# Design review: a minibinder against bleomycin resistance protein

The target is the bleomycin resistance protein from Sulfitobacter: MTANLPSRDFQRTCDFYALLGFNVIYRDTSWLILARGTLELEFFHHPDLKPEDSWFSACIRVDDLDGLRAKWAALNLPDDPMGRPRSLTMIDDGGPIRFFALIDRDGSLLRCMGNEGT

The starting design is a 71-residue minibinder: NRERERFAEISRKLRKKLRGSPFRLVFVYRDPDGRLVAPLVDKRTGDIAYFEVEFDDDGDPELYLLRVVKN

Structure prediction before any mutation:
């Protein structure tokens, strides 16, 4: 599913998500679409956003959640906007869905989960 | 379906309650004991805090900490 997330600076968003394997498929002054395989993320320009206050979120669903987590955890990602390293801990704590979370440079929460039955 | 619509409404109420806080909702589920549970990301630490969700007489959510998973 496509998400509509804020970006303070489209180029910085492109650079960050390129580390995660996303490529630009559309960009103008107001709108940015990135894709990684079947995953698409849509961004709007929000130059005054404070990342620590952002409540924007997107669900990332993949068939191989363990593989995605391992690939992204092996990257030397920069610290998040709150100054923390991105650990990408897989949460498998007895709930119905395993997940890991990632906060992008603009403070948006990516909730990364497997597809049903994977 | 009615269950999915109820969880969507619960999630909207939780996100409204959480505005201004460092917590961000991951999802909501019902555990085997019938409790409504919400894992929240604490944006200050990156940790996952699990809360039980109950509703007061006005229909507003109340959150009770169950456990924290370090991230």
């Amino acid at each position: 599913m496509t998400a509509n997330l804020p970006s303070r600076d489209f180029q910085r968003t492109c650079d960050f998500y390129a580390l995660l394997g996303f490529n630009v498929i559309y960009r103008d002054t107001s709108w940015l679409i990135l894709a990684r395989g079947t995953l698409e993320l849509e961004f709007f320009h929000h130059p005054d956003l404070k990342p620590e206050d952002s409540w924007f979120s997107a669900c990332i669903r993949v068939d191989d959640l363990d593989g995605l987590r391992a690939k992204w955890a092996a990257l030397n990602l920069p610290d998040d906007p709150m100054g923390r390293p991105r650990s990408l801990t897989m949460i498998d704590d007895g709930g119905p869905i395993r997940f890991f979370a990632l906060i992008d440079r603009d403070g948006s929460l990516l909730r990364c989960m497997g597809n049903e039955g994977t | 379906n009615r269950e999915r619509e109820r969880f969507a409404e619960i999630s909207r109420k939780l996100r409204k309650k959480l505005r201004g806080s460092p917590f961000r909702l991951v999802f909501v589920y019902r555990d085997p004991d019938g409790r409504l549970v919400a894992p929240l990301v604490d944006k200050r630490t990156g940790d996952i805090a699990y809360f039980e969700v109950e509703f007061d007489d006005d229909g507003d959510p109340e959150l009770y900490l169950l456990r924290v998973v370090k991230n």

The site on the target is a stretch of sheet bearing Phe99, Ala101, Ile103, Leu109, Arg111 and Met113, bordered by a loop around Trp55 and a long loop from Arg84 to Ile97. The binder meets it mainly with its own strands and connecting loops. Nothing here has been assayed, and all structures and effects on binding are model predictions.

Each design is built on, and compared with, the best one so far, called the reference. Replacements are always in the binder.

## The central sheet and neighbouring loops

With G46M, predicted binding to the target holds steady. Gly46, in the binder's fourth strand, only grazes target Arg84, whereas methionine reaches target Ala101 and Ile103. Binder Thr45 loses its backbone hydrogen bond to target Arg84, and binder Asn71 loses some contact with target Thr89, which may cancel the new packing. The starting design remains the reference.

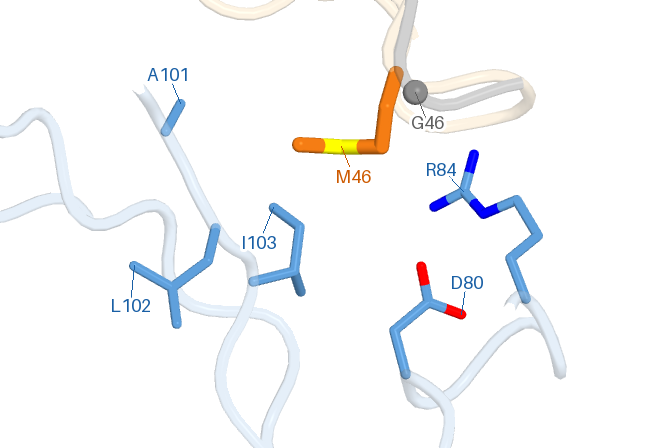
G46M near target Arg84, Ala101 and Ile103, with the old side chain in gray, the new one in orange and target residues in blue. Each close-up shows one of several predicted models, with close polar atoms joined by dashes; some don't hold up in repeat predictions, and the text doesn't count them.

For P39K, V41H, G46A and V69T together, predicted binding is far lower, and the model cannot place the binder reliably. In the reference, binder Pro39, Val41 and Val69 rest against target Phe99, Leu109 and Asp93, respectively. Lysine and histidine plausibly suit the first two, hydrophobic, partners poorly, though no single replacement can be blamed.

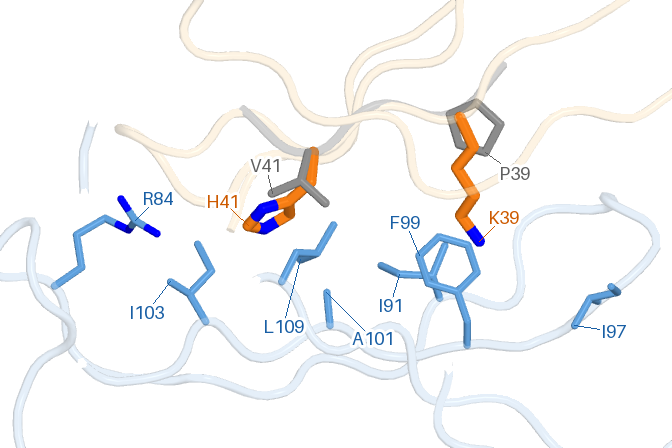
P39K and V41H, laid onto the earlier design's pose, with target Phe99, Ile103 and Leu109.

The K43P variant shows a loss in predicted binding and has no dependable pose. Lys43, in a binder loop, hydrogen-bonds to the backbone of target Pro51, Ser54 and Gly107, lies against target Met82 and Ile103, and bonds through its own backbone to target Arg84. Proline has no hydrogen-bond donor and restricts the backbone, so it may distort this loop.

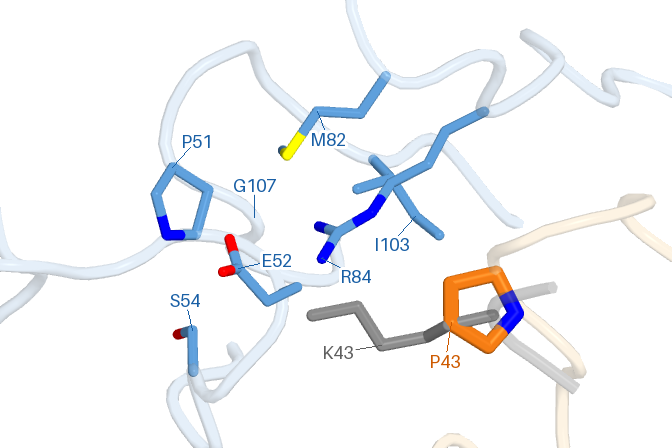
K43P with target Pro51, Ser54, Met82, Arg84, Ile103 and Gly107.

Compared with the reference, the binder carrying V26G, Y29I, R67N and K70H shows a large loss of predicted affinity, and its placement is uncertain. Binder Val26 ordinarily packs against target Phe99 and Arg111, binder Tyr29 covers target Gly95 and Pro96, and binder Arg67 forms a salt bridge with target Asp93. Binder Lys70 hardly meets the target. Removing a hydrophobic side chain, a ring and a charge pair at once leaves several possible causes.

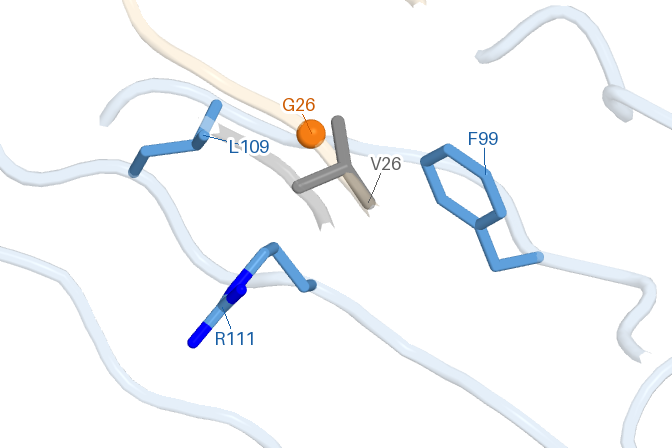
V26G with target Phe99, Leu109 and Arg111.

With N1S, F27Y, K43T and G46M, modelled binding rises sharply, and this design becomes the reference. Binder Tyr27 keeps phenylalanine's packing on target Ile97, Phe99 and Met113, and adds contact with target Pro96 and a hydrogen bond to the Ile97 backbone. Binder Thr43 gives up lysine's side-chain hydrogen bonds but still meets target Arg84 and Ile103. Binder Arg24 now bonds to the backbone of target Phe56 and Gly107 and lies against target Leu109.

Binder Met46 again reaches target Ala101 and Ile103, while Ser1 has no lasting contact. Since G46M alone is neutral, the gain probably needs at least one of the other replacements, but this design cannot say which.

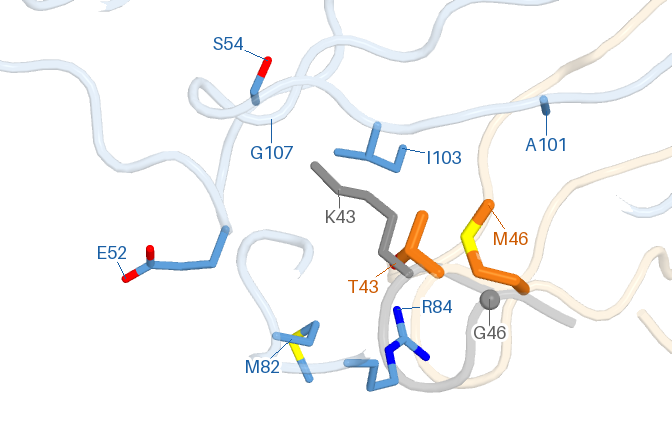
K43T and G46M with target Ser54, Arg84, Ala101, Ile103 and Gly107.

For L25W, V26Q, T43V and R44F, predicted binding is much lower, and no reliable complex emerges. Binder Leu25 only brushes the target, but Val26 sits on target Phe99, where polar glutamine may fit badly. Binder Thr43 and Arg44 both bond through their backbones to target Arg84, and more hydrophobic side chains could reshape their loop. These possibilities remain unseparated.

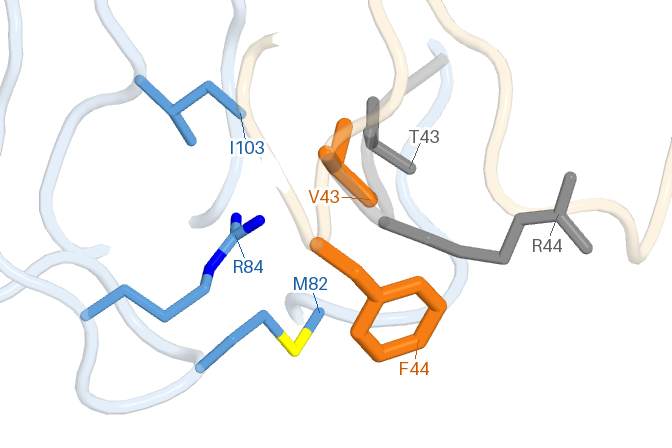
T43V and R44F with target Met82, Arg84 and Ile103.

## Around the target's Trp55 loop

The R15I variant gives a gain in predicted binding and is carried forward. Arg15, in the binder's first helix, has no persistent target contact, and isoleucine only just reaches target Trp55. A nonpolar neighbour may suit the indole ring, but so light a touch does not fully explain the gain.

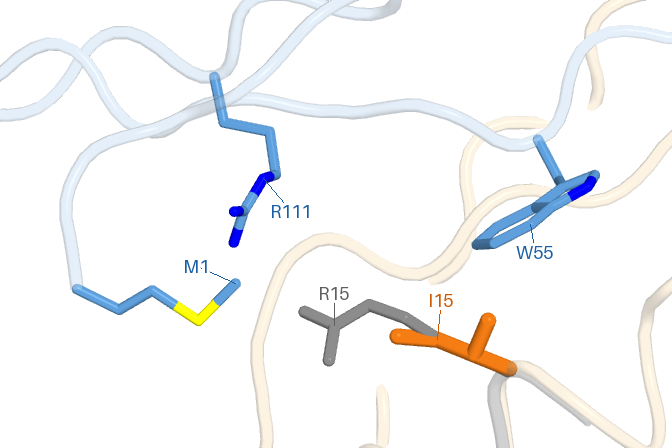
R15I with target Met1, Trp55 and Arg111.

Relative to the new reference, the binder carrying T43K loses predicted affinity. Lysine keeps threonine's contacts with target Arg84 and Ile103 and recovers its hydrogen bonds to the backbone of target Pro51, Ser54 and Gly107. Binder Arg24, however, loses its hold on target Phe56, Gly107 and Leu109. The two long, positive side chains appear to compete for one region. This reversal isolates position 43 and supports keeping threonine, even though lysine makes more hydrogen bonds of its own.

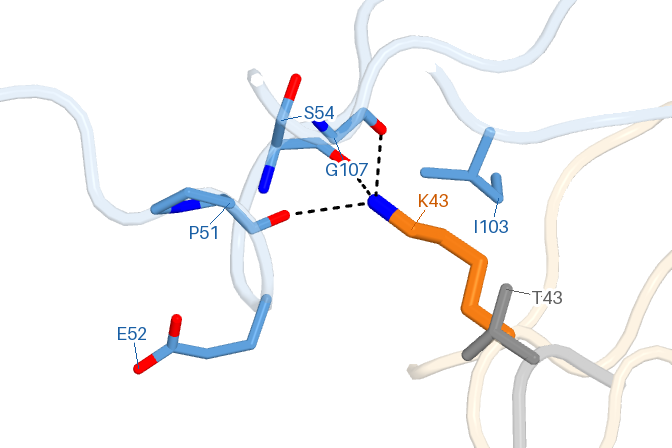
T43K with target Pro51, Ser54, Ile103 and Gly107.

With R24K, binding drops in the model. Arg24, in the binder's first strand, bonds to the backbone of target Ser54, Phe56 and Gly107 and packs against target Trp55 and Leu109. Lysine retains only the Ser54 bond and the Leu109 packing. New contacts from binder Tyr50 and Arg67 to the target's long loop do not compensate, so positive charge alone seems insufficient here.

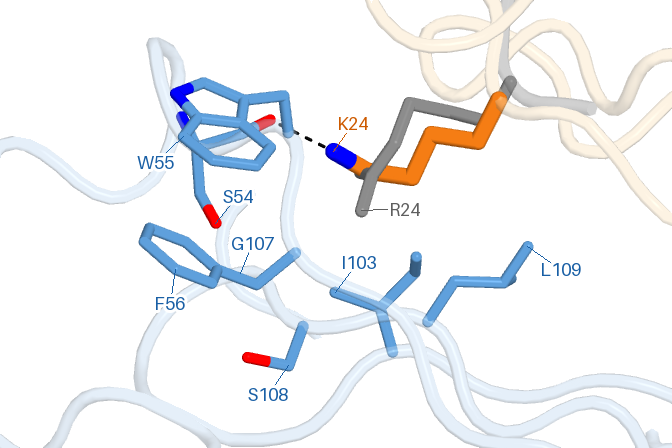
R24K with target Ser54, Trp55, Phe56, Gly107 and Leu109.

## The edge along the target's long loop

For M46A, I48Y, Y50T and R67L, computed binding is far lower, despite several new contacts. Binder Tyr48 keeps isoleucine's packing on target Ile91 and Phe99 and adds packing and backbone-directed hydrogen bonds at target Thr89 and Ala101. Binder Ala46, though, leaves target Ala101 and Ile103 and touches target Arg86 instead.

Binder Thr50 and Leu67 trade contacts with target Gly94 for ones with target Asp93, and binder Thr43 loses its bond to target Arg84. Lost packing on the sheet and a leucine beside an acidic residue may both contribute, but neither is isolated.

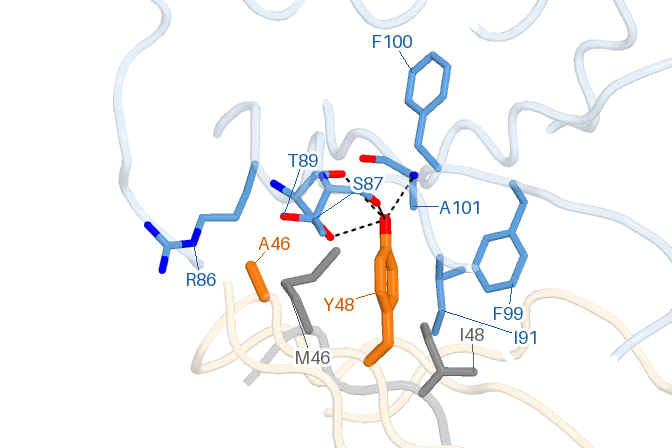
I48Y and M46A with target Arg86, Thr89, Ile91, Phe99 and Ala101.

## Beside target Trp55 and Leu109

The R24A variant shows a large loss in predicted binding. Alanine makes none of arginine's hydrogen bonds, leaves target Trp55 and scarcely reaches target Leu109. Binder Tyr27 also loses contact with target Met113. A few contacts appear elsewhere, but the space at binder position 24 seems to need filling.

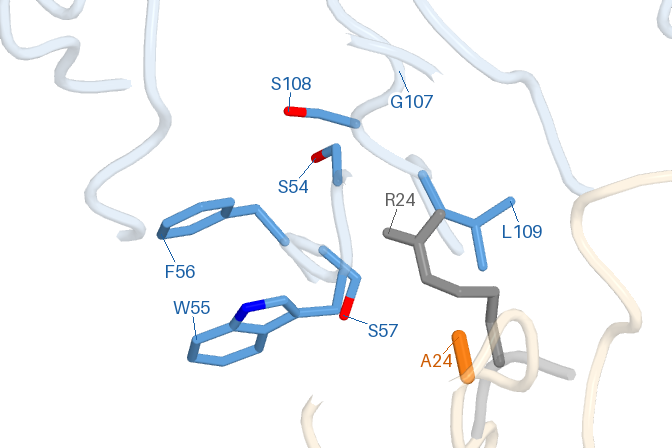
R24A with target Ser54, Trp55, Phe56, Gly107 and Leu109.

Against the reference, the binder carrying R24I, V26Y, M46W and N71Y has much weaker predicted affinity and no trustworthy pose. Isoleucine lacks the reach of binder Arg24, and large rings replace binder Val26 and Met46, both already against the target's sheet. Binder Asn71, which bonds to target Ser87 and Thr89, also becomes aromatic. Crowding is plausible, but the result cannot be assigned to one position.

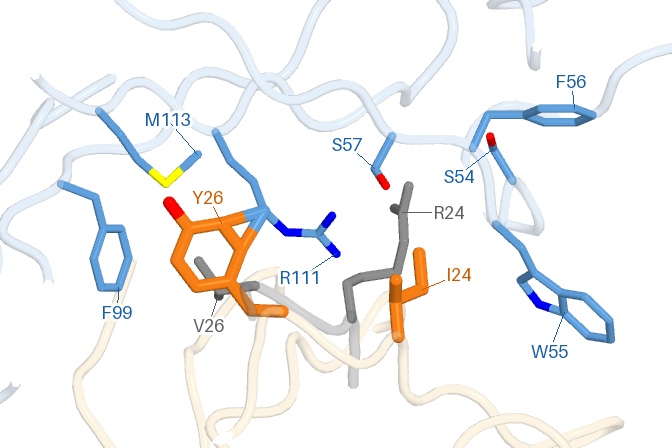
R24I and V26Y with target Trp55, Phe56, Phe99, Arg111 and Met113.

With R24M, modelled binding rises, and this design becomes the reference. Methionine drops all of arginine's hydrogen bonds yet keeps the packing on both target Trp55 and Leu109, which neither lysine nor alanine manages. A long side chain touching both may be what matters, and methionine supplies it without the cost of partly burying a charge.

The wider interface shifts too. Binder Tyr29, Pro39 and Val41 gain contact with target Gly95, Phe99 and Thr89, respectively, while binder Arg44 releases target Arg84 and binder Ile48 and Val69 leave target Ile91.

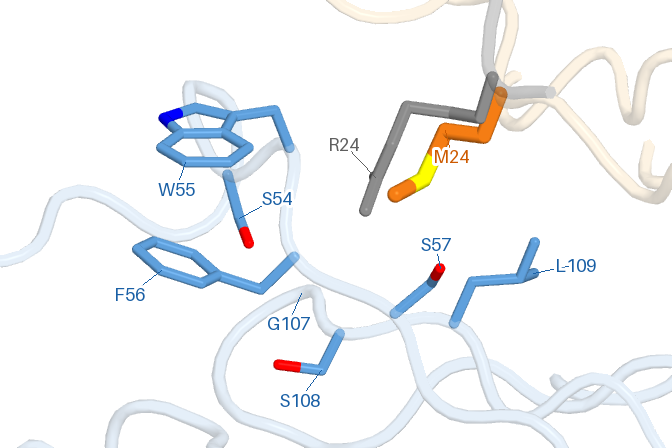
R24M with target Ser54, Trp55, Phe56, Gly107 and Leu109.

## The binder's scaffold and the rim of the site

For R6F, predicted binding is lower. Neither residue at this position in the binder's first helix makes steady contact with the target. Packing shifts elsewhere, with binder Pro39 and Val41 leaving target Phe99 and Thr89, but the contacts offer no direct explanation.

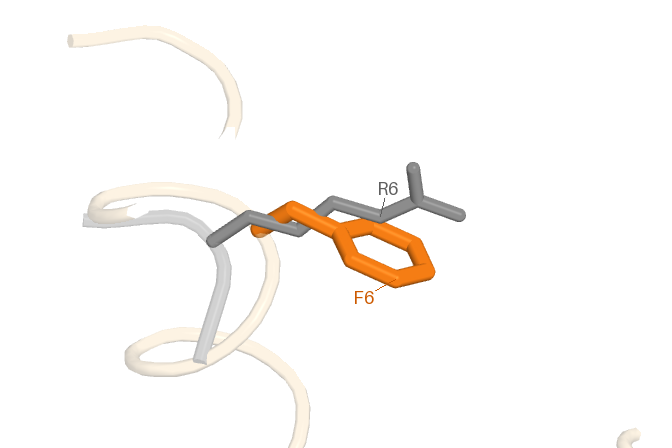
R6F, with no target residue near enough to be drawn.

The A49V variant also gives a loss in predicted binding. Position 49, in the binder's fourth strand, has no lasting target contact as alanine or valine. Binder Met46 moves from target Arg86 toward Pro85 and Ala101, and the same Pro39 and Val41 contacts disappear. The extra bulk may adjust the binder's own sheet, though the cause is unclear.

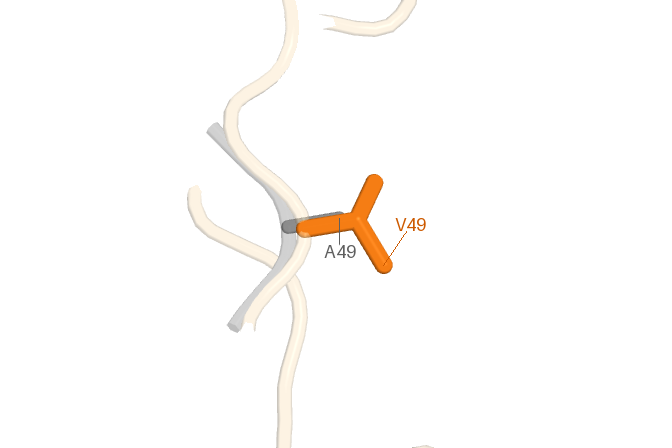
A49V, with no target residue close enough to show.

Compared with the reference, the binder carrying P39V loses predicted affinity. Valine, in the binder's third strand, packs against target Phe99 just as proline does. Binder Val41 nevertheless loses target Thr89, and binder Met46 exchanges target Arg86 and Leu88 for Pro85 and Ala101. Proline may help by setting the strand's shape as well as by touching the ring.

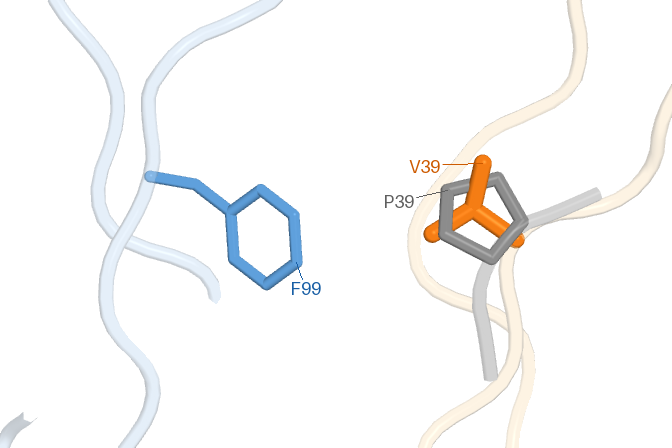
P39V with target Phe99.

With L25E, modelled binding holds steady, and the reference is unchanged. Glutamate, like leucine, only skims target Leu109 and Arg111, and it forms no salt bridge with that arginine. Elsewhere, binder Asp47 pairs with target Arg86 while binder Asn71 loses a bond to the target's Leu88 backbone. Position 25 evidently need not be hydrophobic.

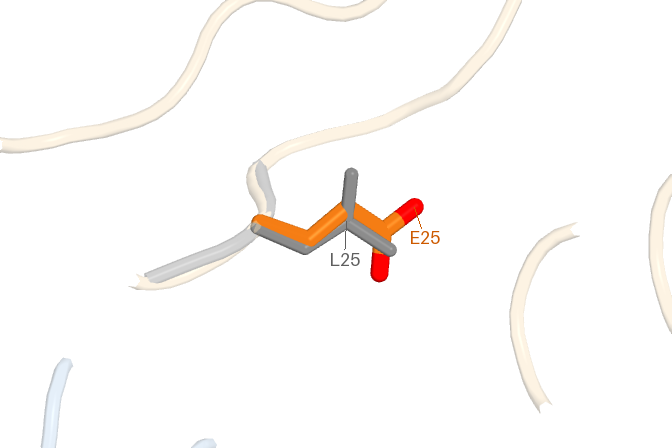
L25E, with no target residue within drawing range.

For V69L, predicted binding is lower. Val69, in the binder's fifth strand, grazes target Asp92, and leucine touches target Ile91 and Asp93 just as lightly. The larger side chain adds no firm packing, and binder Pro39 and Val41 again lose target Phe99 and Thr89. That shift recurs with unrelated replacements, so it says little about this position.

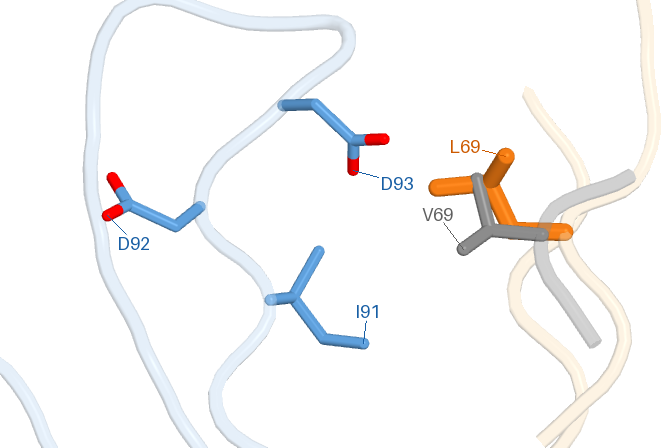
V69L with target Ile91, Asp92 and Asp93.

The L25K variant shows a large loss in predicted binding. Where leucine makes only a glancing contact, lysine puts a positive charge close to target Arg111. Binder Thr43 also leaves target Ile103, and the Pro39 and Val41 contacts with target Phe99 and Thr89 are lost. Because glutamate is tolerated here, repulsion between like charges is the likeliest reason.

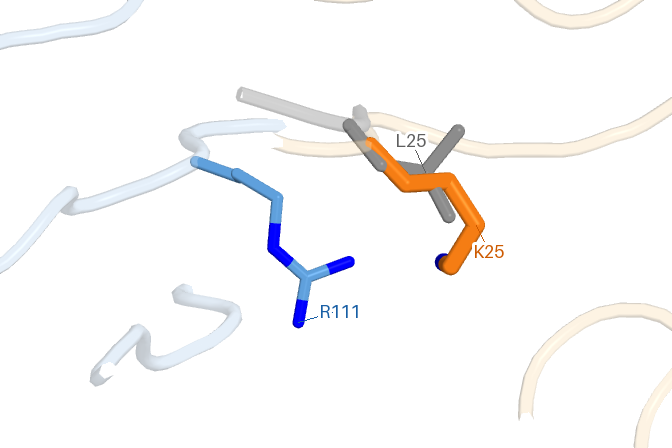
L25K with target Arg111.

## What the target wants from a binder

The best design overall carries N1S, R15I, R24M, F27Y, K43T and G46M. It is predicted to bind far better than the starting design, with a confidently modelled interface.

Its sequence is: SRERERFAEISRKLIKKLRGSPFMLVYVYRDPDGRLVAPLVDTRTMDIAYFEVEFDDDGDPELYLLRVVKN

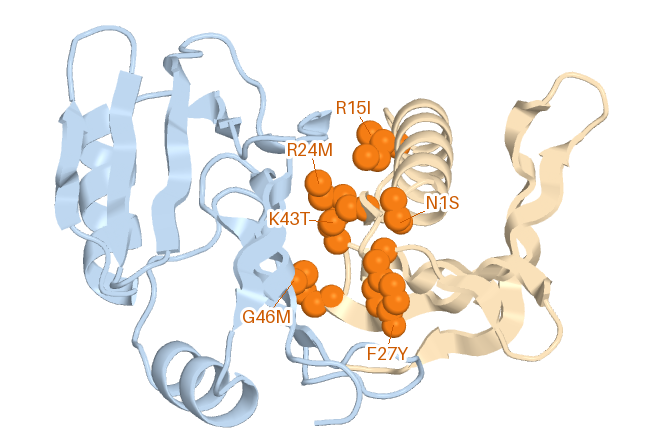
The whole final complex, with the target in pale blue, the binder in pale orange and the side chains that differ from the start as orange spheres.

The predictions favor hydrophobic coverage of the target's sheet and Trp55. Binder position 24 does best with a long, uncharged side chain that meets both target Trp55 and Leu109. Threonine suits binder position 43 better than lysine, at least alongside Arg24, and isoleucine suits position 15 better than arginine.

Target Phe99 is the centre of the modelled interface, surrounded by binder Val26, Tyr27, Pro39 and Ile48, while binder Val41 and Met46 extend the nonpolar surface toward target Leu109 and Ile103. Along the target's long loop, binder Tyr27, Tyr29 and Tyr50 provide rings, and Tyr27, Tyr50 and Asn71 provide hydrogen bonds to backbone. Of these, only Pro39 is favored by a single replacement, and Met46 is neutral by itself. The case for the rest depends on modelled contacts and combined replacements.

The predictions disfavor positive charge at binder position 25 beside target Arg111, alanine or lysine at 24, and proline at 43. They also disfavor Phe6, Val49 and Leu69, which add hydrophobic bulk to the binder without making firm contact with the target.